User: The target is a HypC/HybG/HupF family hydrogenase formation chaperone.

Target sequence: MCLAVPSKIVEIDGYMATVDVMGLRKQVSLMLLPEEPKIGEYVLVHAGFAINKMEPAEAEEALKIFEKIFREMEEQEKNWQTEA

Starting nanobody: QVQLVESGGGSAQPGGSLRLSCAVSGSLDGIAVVGWFRQAPGKQRELVARIIKSNGDTNYADSVKGRFTISRDNGWNTVYLQSNSLKPEDSAVYYCNVNKEDPERDSFYNYWGQGTQVTVSS

Backbone model:
Amino acid sequence: MCLAVPSKIVEIDGYMATVDVMGLRKQVSLMLLPEEPKIGEYVLVHAGFAINKMEPAEAEEALKIFEKIFREMEEQEKNWQTEA
Amino acid sequence: QVQLVESGGGSAQPGGSLRLSCAVSGSLDGIAVVGWFRQAPGKQRELVARIIKSNGDTNYADSVKGRFTISRDNGWNTVYLQSNSLKPEDSAVYYCNVNKEDPERDSFYNYWGQGTQVTVSS
Repeated sequence: MCLAVPSKIVEIDGYMATVDVMGLRKQVSLMLLPEEPKIGEYVLVHAGFAINKMEPAEAEEALKIFEKIFREMEEQEKNWQTEA
Repeated sequence: QVQLVESGGGSAQPGGSLRLSCAVSGSLDGIAVVGWFRQAPGKQRELVARIIKSNGDTNYADSVKGRFTISRDNGWNTVYLQSNSLKPEDSAVYYCNVNKEDPERDSFYNYWGQGTQVTVSS
């Protein structure tokens, strides 16, 4: 299973885009994609490049998995802090 | 670092041809894609053609499909744009562009050449 987090396109400026990755914004290059994506679509990002477009259902499912993992890690951190 | 130098621009008659060259020097490691852009006075810079280094795939702006061809030598030291059936609308400064991976920052470097003028008489 790939651990890459789906990234939602929120702004396009020429051949660069701003993506939202679980609340964080960053810029990526669109130069490797075969077709220009649209705002609201999800892409996989590698090394600053959008490399594939993801289907919405696939992206949403992957995000649920990552959100669960992140939540579990955050709860473990809190437990360690309170037990000290 | 990558350095890009364009050449081959000049004047042409409608229906004529020009072959643009982009000399690519410096470290070629991590280059992901090479593109040709153009910018006419008062207009935004637009992508004309691009070629992906890993697989050689090409893509073209609709305005140049069937007329322009992007290519490269075997070593990626020179990337070409063969521009056929030129129109006055093709008049612009043409720029070579390289996107190079920056895995340390999960980002990319964006390199530009100085540009070469193409003028097609009206």

Model: All structures and binding effects here come from computed models of the complex, not from measurements.

User: What do Ala32Phe and Asp106Thr do to the nanobody, numbering sequentially along each chain?

Model: The predicted effect is strongly negative. Ala32 in CDR1 lies against the target's Leu32 and Phe49. Asp106 in CDR3 forms a salt bridge with target Lys26 and hydrogen bonds to the backbone of Ala47 and Gly48. The new design cannot be placed reliably. Crowding by phenylalanine or loss of the charge could be responsible.

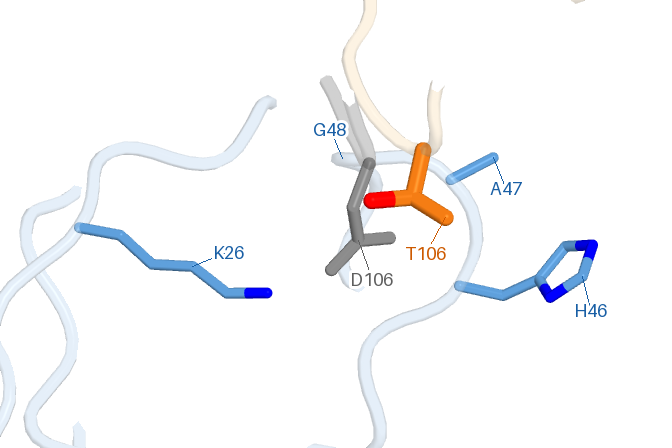
Asp106Thr overlaid on the incumbent's pose near target Lys26, Ala47 and Gly48, with the old side chain gray, the new orange and target residues blue. Throughout, dashed lines are the polar contacts of just the one model drawn; the discussion ignores those that don't recur across predictions.

User: What about Asn97Met with Asp106His?

Model: This pair also has a strongly negative predicted effect. The binder's Asn97 only grazes target Met31, while histidine at 106 removes the negative charge facing target Lys26. No dependable binding mode emerges, so the salt bridge is only a suspect.

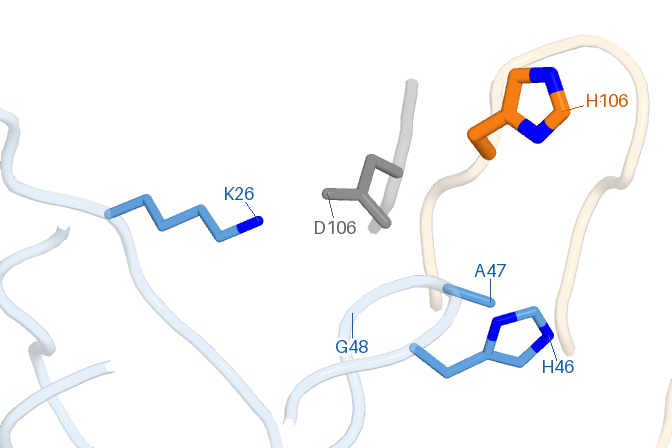
Asp106His overlaid on the incumbent's pose near target Lys26, His46, Ala47 and Gly48.

User: And Val33Ile alone?

Model: Its predicted effect is negative. Val33 in CDR1 rests against target Met31 and Leu32, and with isoleucine the placement becomes uncertain. Both side chains are hydrophobic and branched, which suggests little room for an extra carbon.

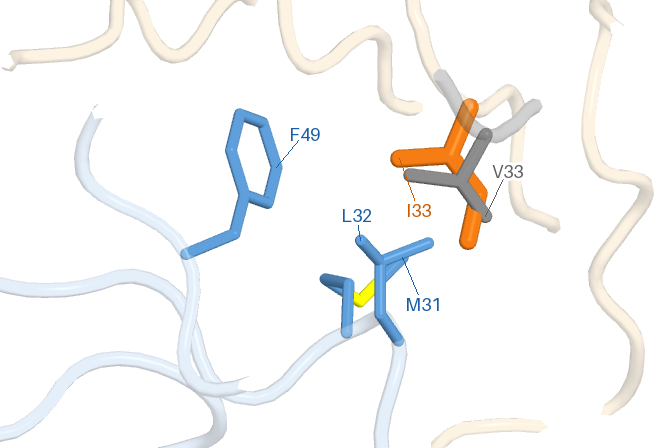
Val33Ile beside target Met31, Leu32 and Phe49.

User: How does Asn99Lys fare?

Model: The prediction is strongly negative. Asn99 in CDR3 hydrogen bonds to target Ser29 and contacts Met31 and Phe49. The lysine design has no reliable pose, perhaps because a positive charge is costly to bury beside those hydrophobic residues.

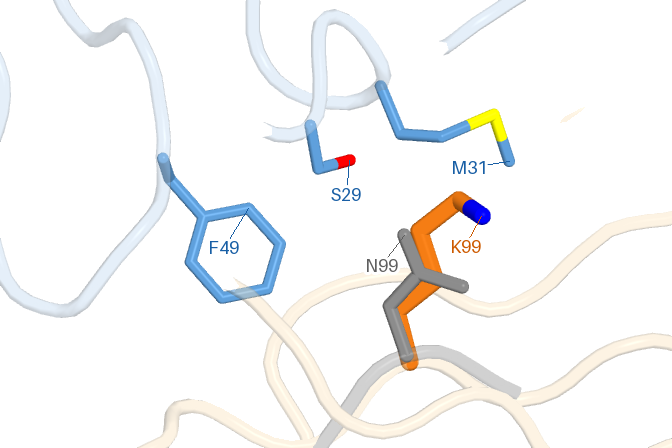
Asn99Lys overlaid on the incumbent's pose near target Ser29, Met31 and Phe49.

User: What happens with Arg50Met?

Model: It has a large negative predicted effect. Arg50 in CDR2 hydrogen bonds to the target backbone at Met31 and Leu33 and lies against Met31. Methionine offers a greasy chain but cannot donate those bonds, which may be why the model finds no convincing arrangement.

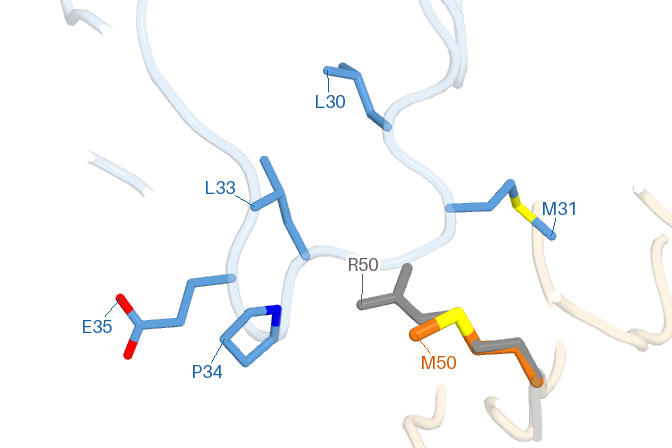
Arg50Met overlaid on the incumbent's pose near target Met31, Leu33 and Pro34.

User: What about Glu101Ala with Phe108Pro?

Model: Together their predicted effect is negative. In CDR3, Glu101 contacts target Ala47 and Phe49, and Phe108 covers target Met16, Val28, Ser29, Gly48 and Phe49. Both replacements shrink the side chain, and proline may distort the loop, but the new contacts are uncertain.

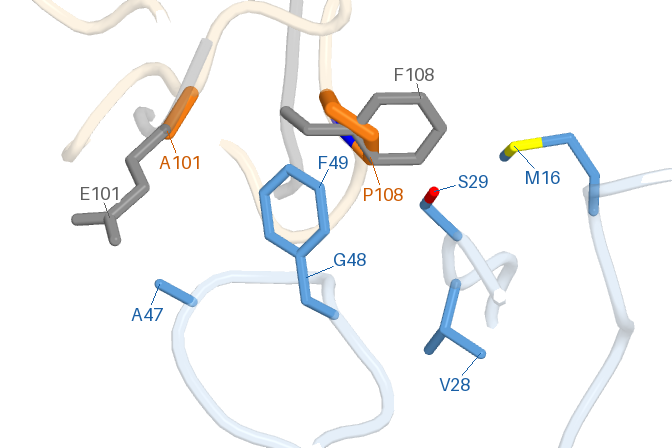
Phe108Pro and Glu101Ala near target Met16, Ser29, Ala47 and Phe49.

User: And Val33Leu with Glu101Val?

Model: The predicted effect is negative by a wide margin. Leucine adds bulk against target Met31 and Leu32, while valine shortens the side chain reaching target Ala47 and Phe49. No trustworthy pose results, and either change could be the cause.

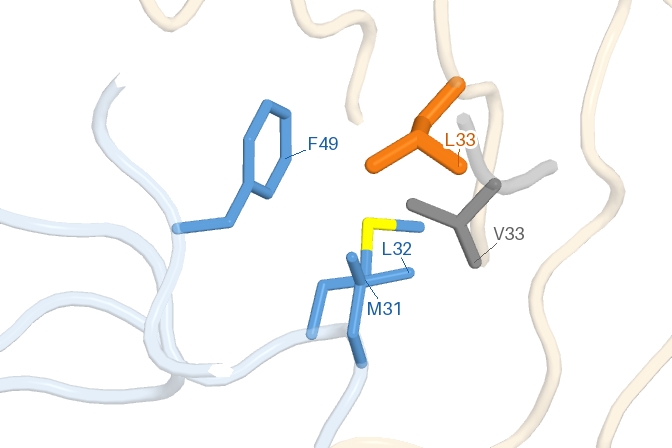
Val33Leu beside target Met31, Leu32 and Phe49.

User: What does Pro103Leu do?

Model: The predicted effect is positive, and this design becomes the incumbent. Pro103 in CDR3 has no consistent target contact, and leucine only brushes target Ala47. However, the binder's Asp106 gains a hydrogen bond from its backbone to target Lys26. Removing the rigid proline may let the loop settle more favorably.

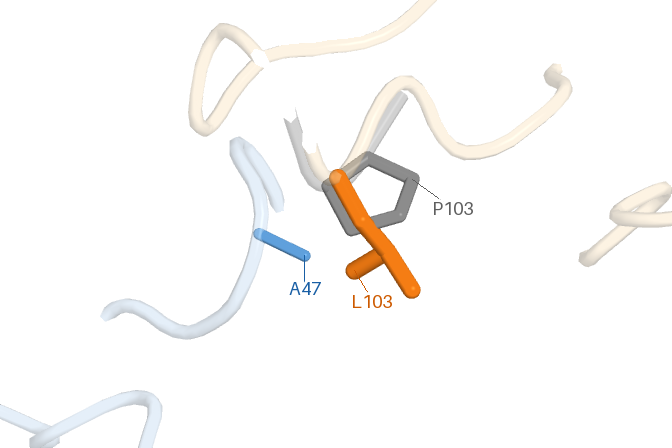
Pro103Leu beside target Ala47.

User: With Leu103 carried forward, what about Arg50Val and Asp106Asn?

Model: A strongly negative effect is predicted. Valine cannot make arginine's bonds to the target backbone at Met31 and Leu33. Asparagine keeps aspartate's shape but cannot form its salt bridge to target Lys26. The complex is no longer well defined, plausibly because both polar anchors are altered.

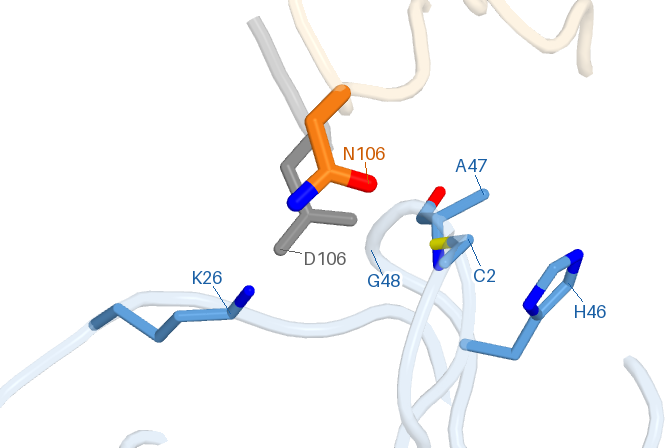
Asp106Asn overlaid on the incumbent's pose near target Lys26, Ala47 and Gly48.

User: How do Asn99His and Phe108Leu fare?

Model: Their predicted effect is negative. His99 keeps the hydrogen bond to target Ser29 and the contacts with Met31 and Phe49, and Leu108 reaches the same target residues as phenylalanine. The binder's Asp106 loses its backbone bond to target Lys26, so a shift in the loop may be the cost.

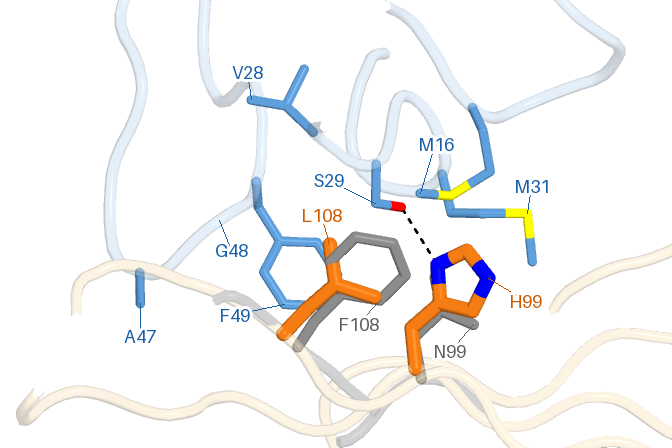
Phe108Leu and Asn99His near target Met16, Ser29, Met31 and Phe49.

User: And Val33Leu with Ser107Val?

Model: The prediction is strongly negative. The binder's Ser107 only skims target Ala47 and Gly48, whereas Val33 sits against target Met31 and Leu32. This design cannot be positioned with confidence. Crowding at 33 would fit the earlier designs, though it is not isolated here.

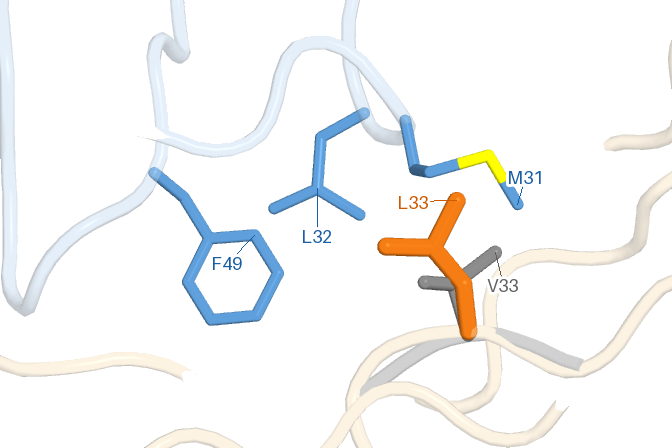
Val33Leu overlaid on the incumbent's pose near target Met31, Leu32 and Phe49.

User: What about Val33Thr with Asn59His?

Model: These have a large negative predicted effect. Threonine is about valine's size but brings a hydroxyl to the target's hydrophobic Met31 and Leu32. Histidine may disrupt the hydrogen bond from Asn59 in CDR2 to the backbone of target Pro34. With no reliable pose, both explanations stay open.

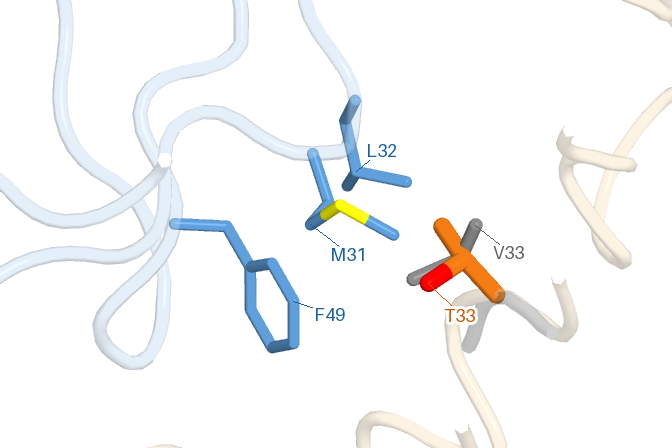
Val33Thr overlaid on the incumbent's pose near target Met31, Leu32 and Phe49.

User: What does Phe108Leu do by itself?

Model: Alone, its predicted effect is negative. Leucine still meets target Ser29, Gly48 and Phe49 but loses Met16 and Val28, and the binder's framework Leu47 loses contact with target Met31. The smaller side chain seems to cover this patch less well here.

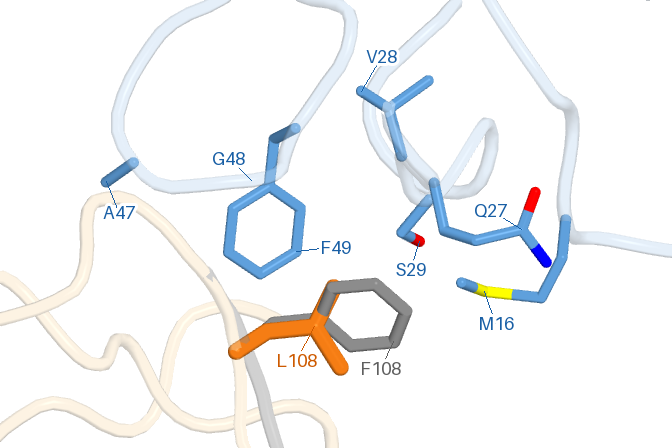
Phe108Leu near target Met16, Val28, Ser29, Gly48 and Phe49.

User: And Phe108His?

Model: That too is negative in the predictions. Histidine keeps contact with target Met16, Val28, Ser29 and Phe49 and hydrogen bonds to the backbone of Gly48. The binder's Asp106 also gains a bond between its own backbone and that glycine's. The added bonds may not repay the cost of putting a polar ring on a largely hydrophobic patch.

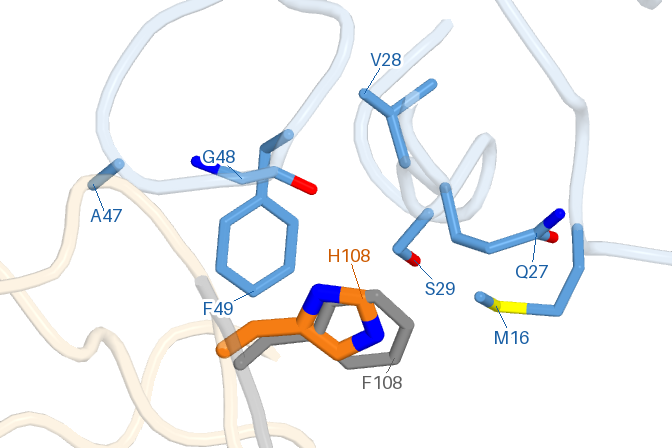
Phe108His near target Met16, Val28, Ser29, Gly48 and Phe49.

User: What happens with Gly35Arg?

Model: The predicted effect is strongly negative. The binder's Gly35 makes only glancing contact with target Met31, and with arginine no clear binding mode remains. Glycine probably leaves space for the methionine that a long, charged side chain would take away.

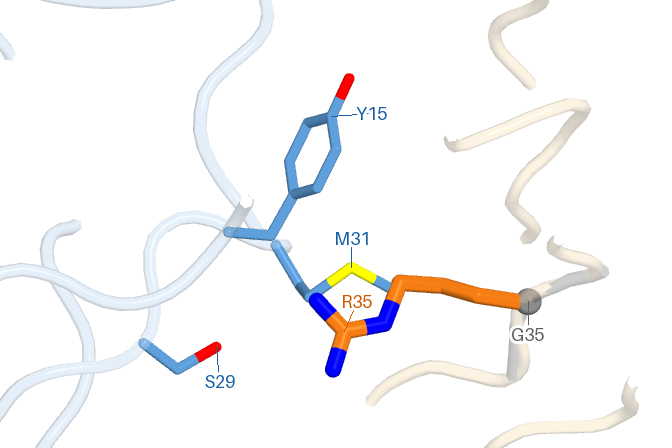
Gly35Arg overlaid on the incumbent's pose near target Tyr15, Ser29 and Met31.

User: How about Asn99Gln with Phe108Leu?

Model: The pair has a positive predicted effect, and both join Leu103 in the incumbent. Gln99 keeps the bond to target Ser29 and the contacts with Met31 and Phe49. Leu108 rests only against target Ser29 and Phe49, and the binder's Leu47 loses target Met31. Since Phe108Leu alone is negative, glutamine makes the difference in this setting. The contacts do not explain why, although its longer reach might improve the bond's geometry.

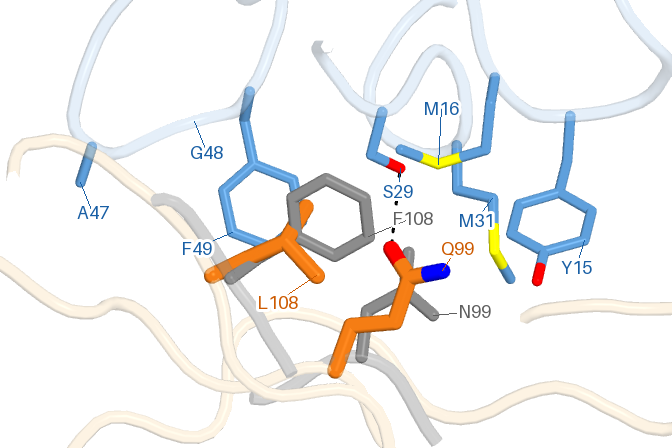
Phe108Leu and Asn99Gln near target Ser29, Met31 and Phe49.

User: And Asn97Leu with Ser107Asp?

Model: The predicted effect is positive, so the incumbent takes both. Where Asn97 grazes target Met31, Leu97 lies against target Tyr15, a suitable partner for a hydrophobic side chain. Asp107, like serine, only skims target Ala47 and Gly48. In the binder, Leu47 regains contact with target Met31 while Gln99 loses it. The tyrosine contact is a plausible cause, but neither replacement is tested alone.

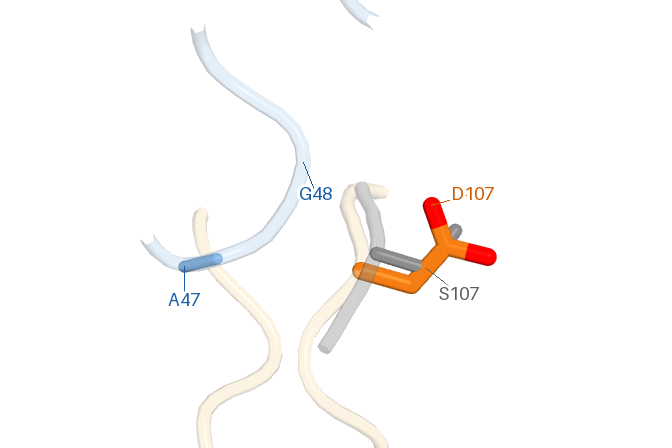
Ser107Asp beside target Ala47 and Gly48.

User: Which design is best overall, and what does this target want from a binder?

Model: The best carries Asn97Leu, Asn99Gln, Pro103Leu, Ser107Asp and Phe108Leu. Its predicted binding is far better than the starting nanobody's, with moderate confidence in the modelled interface.

Final sequence: QVQLVESGGGSAQPGGSLRLSCAVSGSLDGIAVVGWFRQAPGKQRELVARIIKSNGDTNYADSVKGRFTISRDNGWNTVYLQSNSLKPEDSAVYYCLVQKEDLERDDLYNYWGQGTQVTVSS

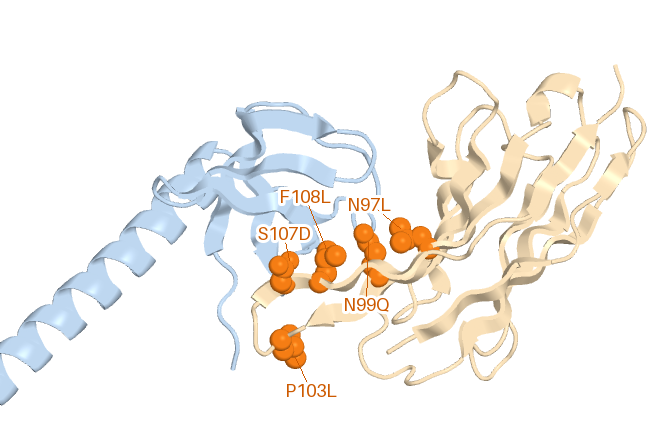
The whole final complex, with the target pale blue, the binder pale orange and side chains that differ from the start as orange spheres.

The predictions favor hydrophobic cover for the target's Tyr15, Met31, Leu32 and Phe49, supplied by the binder's Ala32, Val33, Phe37, Leu47, Ile52 and Leu97. They also favor keeping the binder's polar anchors: Arg50 and Asn59 for the target backbone at Met31, Leu33 and Pro34, a neutral amide at 99 for target Ser29, and an acidic Asp106 for target Lys26. Binder position 108 does best with a hydrophobic side chain, though leucine comes out ahead only alongside Gln99, and leucine is preferred to proline at 103.

In the binder, the predictions argue against extra bulk at 33, arginine at 35, lysine at 99, histidine at 108 and giving up Arg50. Replacements at 32, 59, 101 and 106 also look risky, although that evidence comes only from paired changes.